Engineer: The target is a deoxynucleoside kinase domain-containing protein from Micrococcales.

Target sequence: MGAGATTVSNVILRRWDADPLLEDQIETNNPFFKDAQTDPERWAFSSQAHFLAASVERHARLRALLETTETDFVVEDRTPFEHHGAYVLSAYRLGHLSEREYELLTKLAREIEKQYLIPDLLVYREMTDEQLVERVLTRGRDGESADHGRLSSIHEAFEAFADKWDRSPLTRVPADLDVLDPDGEETLVHSLSTVLGSPKR

Starting nanobody, numbered sequentially along the chain: EVQLVESGGGLVQAGGSLGLSCSASGLTFSLYVMGWYRQAPGKQREFVARILGIRFTKYADTVKGRFTISRDNAKNTVYLQMNSLKPEDTAVYYCSSLRPGEPEYWGQGTLVTVSS

Co-folded model of the target and the binder:
């Protein structure tokens, strides 16, 4: 669901002095995720509530890491703000959440987000709907849907989240930049260097 | 339309302290990387300090430990606290703002003179 974020995060971790806070098990650790893929009207609320709670736990780990790290910064592959701003919004737009369920999750997110540190830089990897579908299919995650309608809805919600983001600087990585290609990696590094400073490597 | 206005420059004795500020208008301040540069007579403009977001700061080696950059997004203002000043710190100090994908904006500068 965080399309392309891991690849960009790995470039930053290789090229700059940074510690990771990566969450590649968030779907696996959500007991409602698979159920929400097959019966979303029944399980989307529970799944989204679990993701919000997991974000609180992850943020506590972020705070602990920031207290002990000796690196220049910490790289997260997800922001806690995207759970409500993109995933909950998408589920609501798809009709998987009732109005009251959406309002409750919005209230919870608003209160929880008051406690969060605002990221110093948000790096948003753009993707087309076609690229997102292709990555889901090649990735083969258990229980993950390749439904174009759902993927298009979440993609639109992420674009809206990025467009509305006004809490800190945001840089966009274009959908057509192949970050796995060495020339594409150097293009990304050059772009990020204007805000992060010269890479270490 | 974007305007950056520095203030706080002046004459100070070596070993002293001086605080600079830069007020920004015509932009959504929180979206910008804010920075300070300086230019001594006959020299190229050089990087002094930069702040990304609220917490991520970078400093030139020549000022590290003596200068502190900070920002107040509610006041659209970035600050440079300069301590333990040396005659070598004499320069015109410029405020800058940068948003990825946009040109960098610059203030008019404020003169800092450090006497021995």
């Amino acid at each position: 669901m965080g399309a392309g974020a891991t690849t960009v995060s790995n470039v930053i971790l290789r090229r700059w002095d940074a510690d990771p806070l990566l969450e590649d098990q968030i779907e696996t650790n959500n007991p409602f995720f698979k159920d929400a893929q097959t019966d979303p009207e029944r399980w989307a609320f529970s799944s989204q509530a679990h993701f919000l709670a997991a974000s609180v736990e992850r943020h506590a780990r972020l705070r602990a890491l920031l207290e002990t790290t000796e690196t220049d910064f910490v790289v997260e592959d997800r922001t806690p703000f995207e759970h409500h701003g993109a995933y909950v919004l998408s589920a609501y737009r798809l009709g998987h959440l009732s109005e009251r369920e959406y309002e409750l999750l919005t209230k919870l997110a608003r209160e929880i987000e008051k406690q969060y540190l605002i990221p110093d830089l948000l790096v948003y990897r753009e993707m087309t709907d076609e690229q997102l579908v292709e990555r889901v299919l090649t990735r083969g995650r258990d229980g993950e849907s390749a439904d174009h309608g759902r993927l298009s809805s979440i993609h639109e919600a992420f674009e809206a989240f990025a467009d509305k983001w006004d809490r800190s600087p945001l840089t966009r990585v274009p959908a057509d930049l192949d970050v796995l290609d060495p020339d594409g990696e150097e293009t990304l590094v050059h772009s990020l260097s204007t805000v992060l400073g010269s890479p270490k490597r | 339309e974007v305007q950056l206005v520095e203030s706080g420059g002046g004459l100070v004795q070596a070993g002293g302290s001086l605080g600079l500020s830069c007020s920004a208008s015509g932009l959504t301040f929180s979206l910008y990387v804010m920075g300070w540069y300086r230019q001594a007579p006959g020299k190229q403009r050089e990087f002094v300090a930069r702040i990304l977001g609220i917490r991520f700061t970078k400093y030139a080696d020549t000022v590290k430990g003596r200068f502190t950059i900070s920002r107040d997004n509610a006041k659209n203002t970035v600050y440079l606290q300069m301590n333990s000043l040396k005659p070598e710190d004499t320069a015109v100090y410029y405020c800058s703002s940068l948003r990825p994908g946009e040109p960098e904006y610059w203030g008019q500068g404020t003169l800092v003179t450090v006497s021995s």

Analyst: Every structure and binding outcome here is computed from models of the interface, not measured.

Engineer: What does S30I/R55K do to the starting design?

Analyst: It is predicted to impair binding. In the baseline, the binder's S30 in CDR1 hydrogen-bonds to the backbone of target D166 and rests against R167. R55 in CDR2 forms a salt bridge with target D120 and hydrogen-bonds to the I118 backbone. Isoleucine has no hydroxyl, and lysine keeps the charge with fewer hydrogen-bond donors. The variant has no reliable pose, and either edit could be responsible.

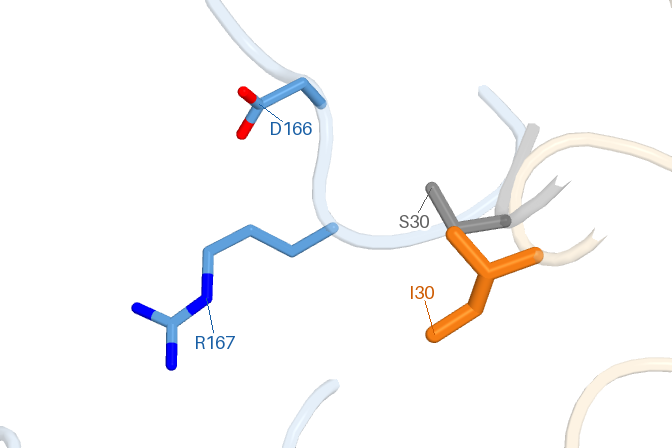
S30I near target D166 and R167, with the old side chain gray, the new one orange and target residues blue. The close-ups each come from a single predicted structure, whose polar contacts are dashed; the text follows the consensus of the predictions, so the two can differ.

Engineer: And G53Y, in CDR2?

Analyst: Predicted binding suffers badly. The glycine only grazes target D120 and P169, and with tyrosine the model cannot place the binder confidently. A ring may crowd this spot, or the loop may need glycine's backbone freedom.

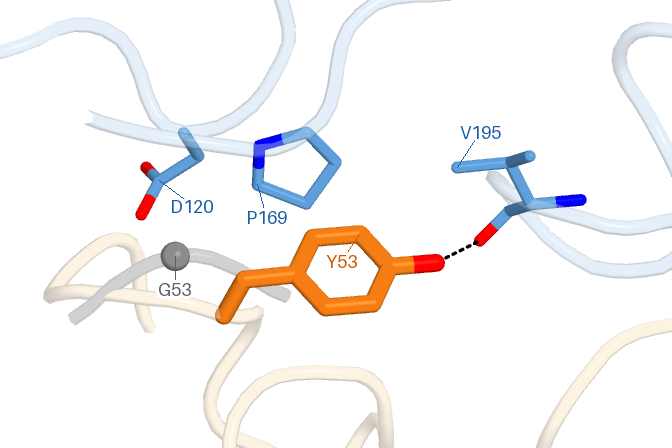
G53Y with target D120, P169 and V195.

Engineer: How does I54E/L98S fare?

Analyst: The pair is expected to impair binding. I54 hydrogen-bonds through its backbone to target D120, and L98 in CDR3 leans on T194 in a target helix. Glutamate could be repelled by the aspartate, while serine gives up nonpolar bulk. No dependable pose emerges to test either idea.

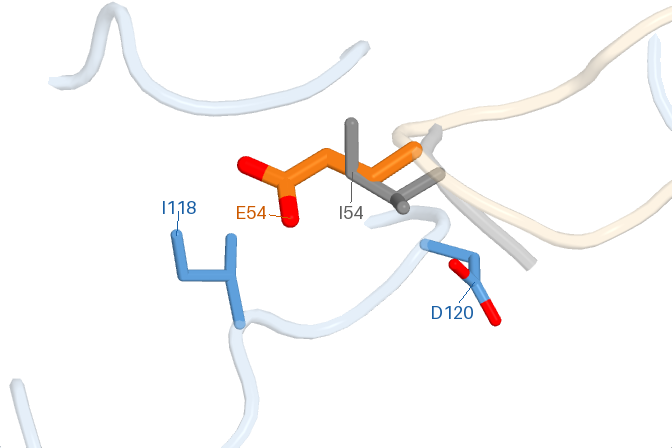
I54E with target I118 and D120.

Engineer: What about S30G/R55A?

Analyst: The prediction is a large impairment, with no settled pose. Glycine removes the hydroxyl near target D166, and alanine cannot keep R55's salt bridge to D120 or reach as far toward L117 and I118. This variant alone cannot apportion the loss.

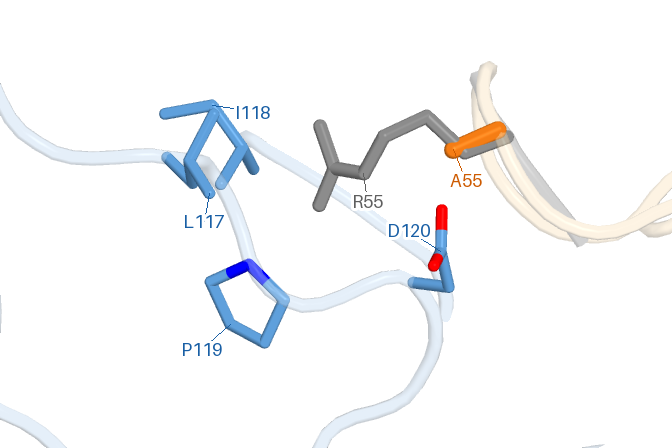
R55A with target L117, I118, P119 and D120.

Engineer: What happens with L52V in CDR2?

Analyst: It is predicted to improve binding greatly, and it becomes the baseline. Leucine lies against target D120, L121 and P169, whereas valine meets V195 in the helix, and the binder's P100 loses its own V195 contact. The shorter side chain may let CDR2 seat better: in the new baseline, G53 makes a backbone-to-backbone hydrogen bond with D120.

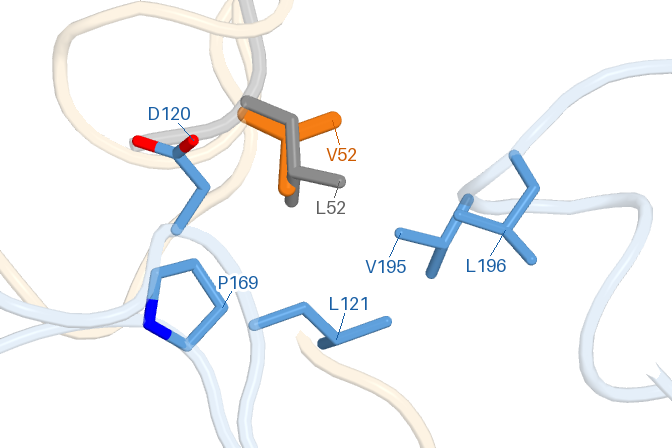
L52V with target D120, L121, P169, V195 and L196.

Engineer: From there, V33S in CDR1?

Analyst: That should impair binding severely, according to the model. Valine nestles against target P169 and V195, which serine hardly reaches. The binder's V52 picks up P169 and P100 regains V195, apparently without compensating. A small polar group seems poorly suited to this nonpolar patch.

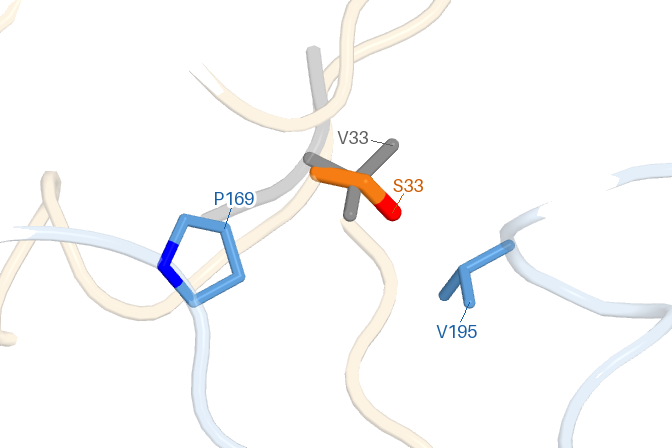
V33S with target P169 and V195.

Engineer: What does G53N give?

Analyst: A steep drop in predicted binding. The glycine's backbone bonds to that of target D120, and the asparagine variant cannot be placed reliably. As with tyrosine, a side chain here may obstruct the close approach of the two backbones.

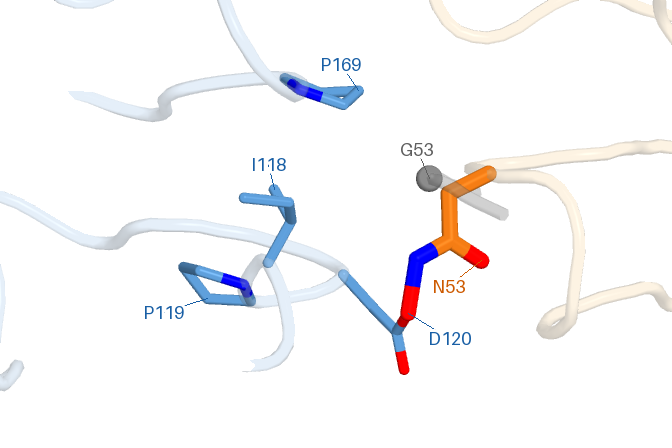
G53N with target I118, P119, D120 and P169.

Engineer: And V52K?

Analyst: Binding is predicted to be heavily impaired, and the pose becomes uncertain. Lysine puts a long, charged chain where valine touches target V195. Since even leucine fares worse than valine, the space probably suits something compact.

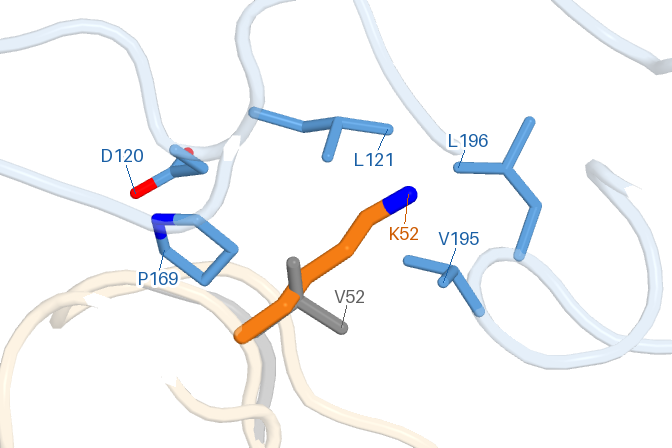
V52K laid onto the baseline's pose, with target D120, L121, P169, V195 and L196.

Engineer: How about F56Y, also in CDR2?

Analyst: The model predicts improved binding, so the edit is carried forward. Tyrosine keeps phenylalanine's contacts with target F73, D120 and L196, reaches D72, and adds a hydrogen bond to the L196 backbone. The added hydroxyl plausibly accounts for the gain, even though the binder's R55 loses touch with L117.

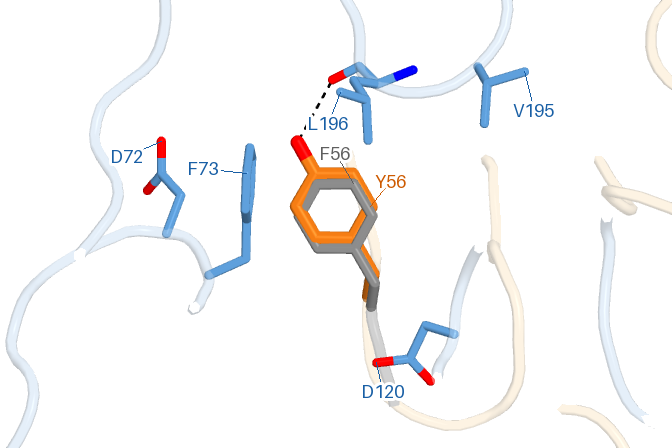
F56Y with target D72, F73, D120, V195 and L196.

Engineer: What comes of P100S in CDR3?

Analyst: Computed binding falls sharply. Proline sits against L170 and T171 on a target strand, while the serine variant finds no trustworthy pose. Proline offers both a nonpolar ring and a stiff backbone, and losing either could matter.

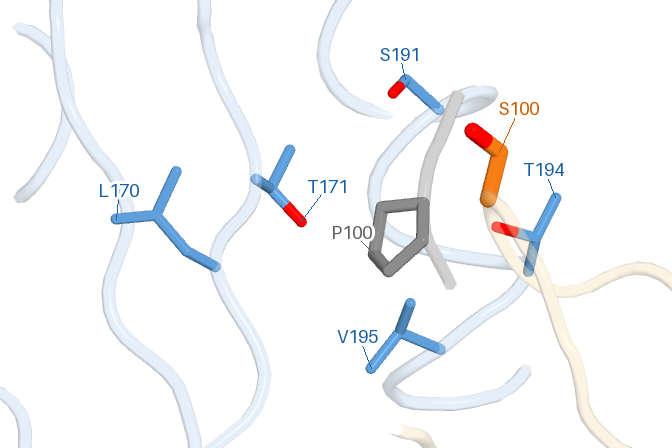
P100S laid onto the baseline's pose, with target L170, T171, S191, T194 and V195.

Engineer: And G53I/P100R together?

Analyst: They are predicted to impair binding greatly, leaving the placement unresolved. Isoleucine adds branched bulk where glycine skims target D120 and P169, and arginine replaces the ring beside L170 and T171 with a flexible, charged chain. Both positions have proved sensitive separately, so neither edit can be singled out.

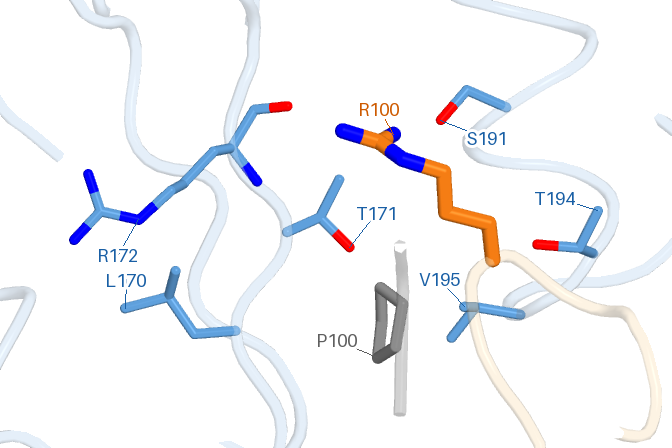
P100R laid onto the baseline's pose, with target L170, T171, R172, S191, T194 and V195.

Engineer: Where does L31T/K58L land?

Analyst: It improves predicted binding and is the new baseline. In CDR1, threonine keeps leucine's contact with target D166 and is a more polar neighbor for it. In CDR2, K58 has by now lost its starting salt bridge with D72 and only brushes L196, whereas leucine settles against that residue. Both changes make chemical sense, but their shares of the gain are unknown.

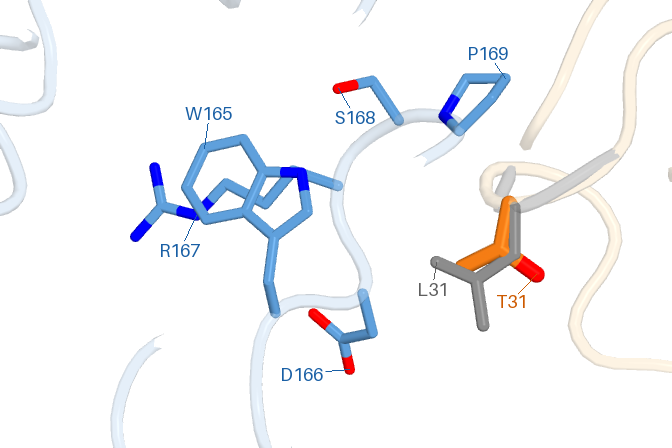
L31T with target W165, D166, R167, S168 and P169.

Engineer: What about S30G by itself?

Analyst: Predicted binding is essentially unchanged, and the baseline keeps serine. The hydrogen bond to the target D166 backbone disappears, glycine lightly skirts R167, S168 and P169, and the binder's P100 gains contact with L170. That bond looks dispensable, which points to R55A as the costly half of S30G/R55A, though the baseline has since changed.

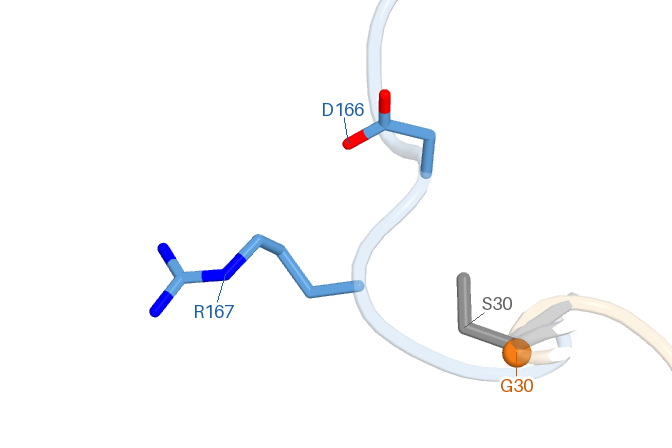
S30G with target D166 and R167.

Engineer: How does V33Y/Y56V compare?

Analyst: It is expected to impair binding substantially. Y33 still contacts target P169 and V195. V56 retains F73 and D120 but loses both the L196 contact and its backbone hydrogen bond. Elsewhere, the binder's R50 bonds to the T194 backbone, V52 reaches L121 and L58 reaches G197, while P100 leaves T171. These shifts suggest a reseated binder, but the cost could come from added bulk at 33, the missing ring at 56, or both.

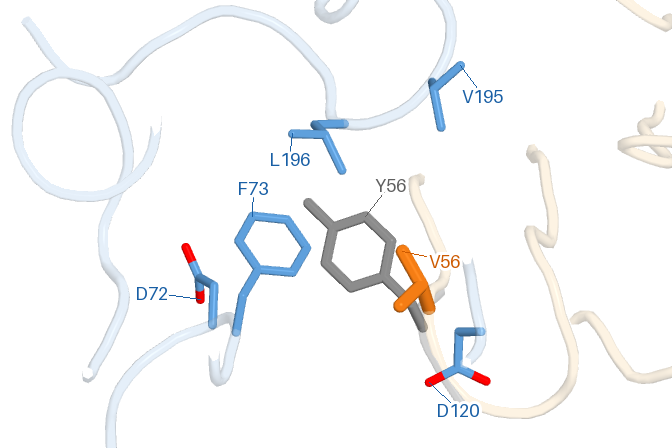
Y56V with target D72, F73, D120, V195 and L196.

Engineer: What does V52F do?

Analyst: The model predicts a major impairment and offers no convincing pose. Phenylalanine is nonpolar like the valine touching target V195, but much larger. Alongside leucine and lysine, it suggests that size limits this position.

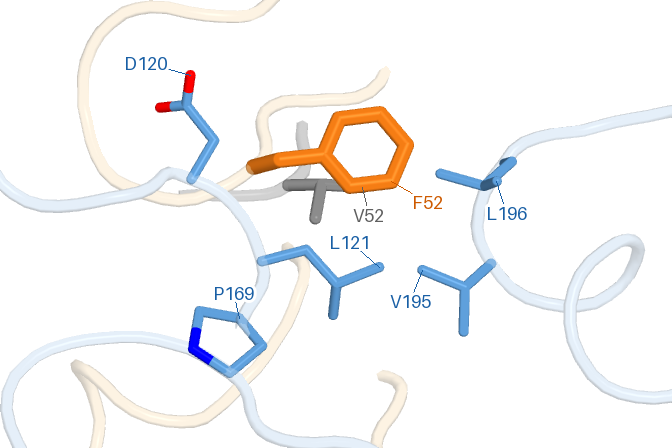
V52F with target D120, L121, P169, V195 and L196.

Engineer: And R50N/G53Y, both in CDR2?

Analyst: Predicted binding is greatly impaired. R50 lies at the fringe of target S193, T194, V195 and G197, and asparagine just grazes V195. Y53 now has a pose, against I118, D120 and S168, and the binder's T31 gains S168, but the backbone bond from 53 to D120 is gone. Added contacts apparently do not make up for it. That fits the earlier G53Y result, though R50N may contribute.

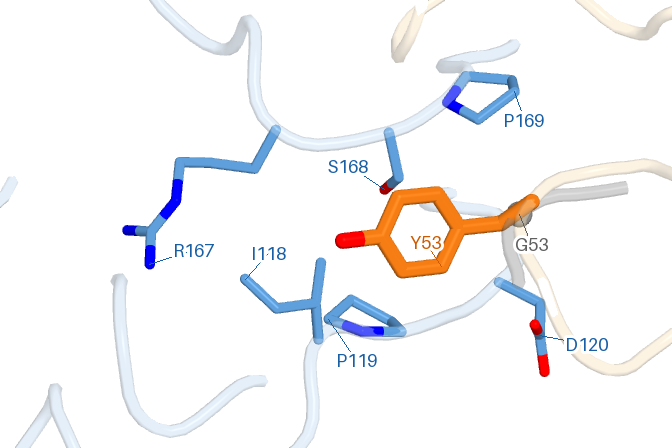
G53Y with target I118, P119, D120, R167, S168 and P169.

Engineer: What is the outcome for T31I/Y56G?

Analyst: A large impairment of binding is predicted. Isoleucine keeps threonine's contact with target D166 and adds S168. Glycine gives up F73, L196 and the hydrogen bond, leaving only a faint touch on D120. Losing the ring is the likelier cause, although the pair does not isolate it.

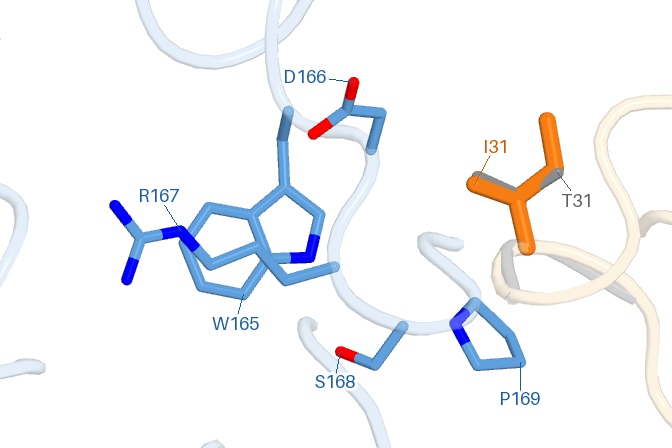
T31I with target W165, D166, R167, S168 and P169.

Engineer: And V52F/R55D?

Analyst: Here the modelled binding is severely impaired, with no credible placement. Phenylalanine again replaces the small valine beside target V195. Aspartate removes R55's salt bridge and would put a negative charge near D120. Repulsion is plausible, but V52F is already very costly alone.

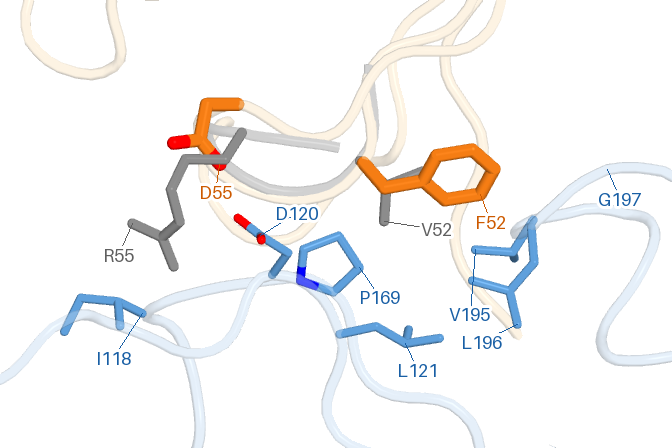
V52F/R55D laid onto the baseline's pose, with target I118, D120, L121, P169, V195, L196 and G197.

Engineer: Which design is best overall?

Analyst: The one carrying L31T/L52V/F56Y/K58L. Its modelled interface is confident, and it is predicted to bind far better than the starting design.

Final sequence: EVQLVESGGGLVQAGGSLGLSCSASGLTFSTYVMGWYRQAPGKQREFVARIVGIRYTLYADTVKGRFTISRDNAKNTVYLQMNSLKPEDTAVYYCSSLRPGEPEYWGQGTLVTVSS

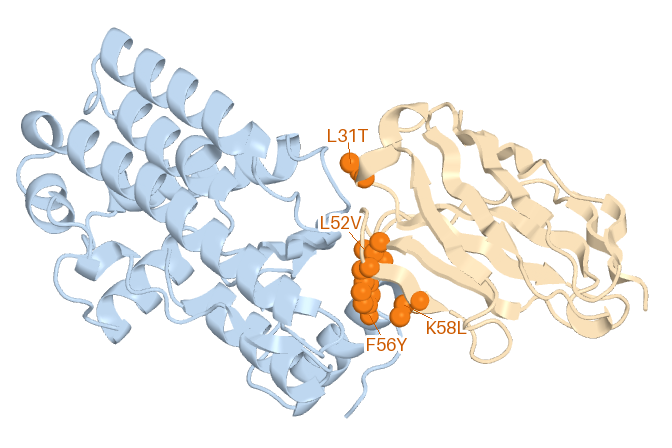
The final complex, with the target pale blue, the binder pale orange and side chains that differ from the start as orange spheres.

Engineer: So what does this target want from a binder?

Analyst: The predictions favor a CDR2 that fits closely around target D120. The binder's G53, I54 and R55 all hydrogen-bond to it through their backbones, and R55 adds a salt bridge. Glycine is preferred at 53, and arginine looks worth keeping at 55, though it is only ever replaced alongside another edit.

Beside that polar anchor, the target's P169, V195 and L196 offer a nonpolar surface. The model favors compact valines at binder positions 33 and 52, and a tyrosine at 56 that spans F73 and L196 and bonds to the L196 backbone. Proline at 100 holds CDR3 against T171 and V195. T31 beside D166 and L58 beside L196 are favored as a pair, while position 30 tolerates glycine.

The predictions argue against side chains at 53, long or bulky residues at 52, serine at 33 or 100, and probably losing the ring at 56 or placing acidic residues near D120.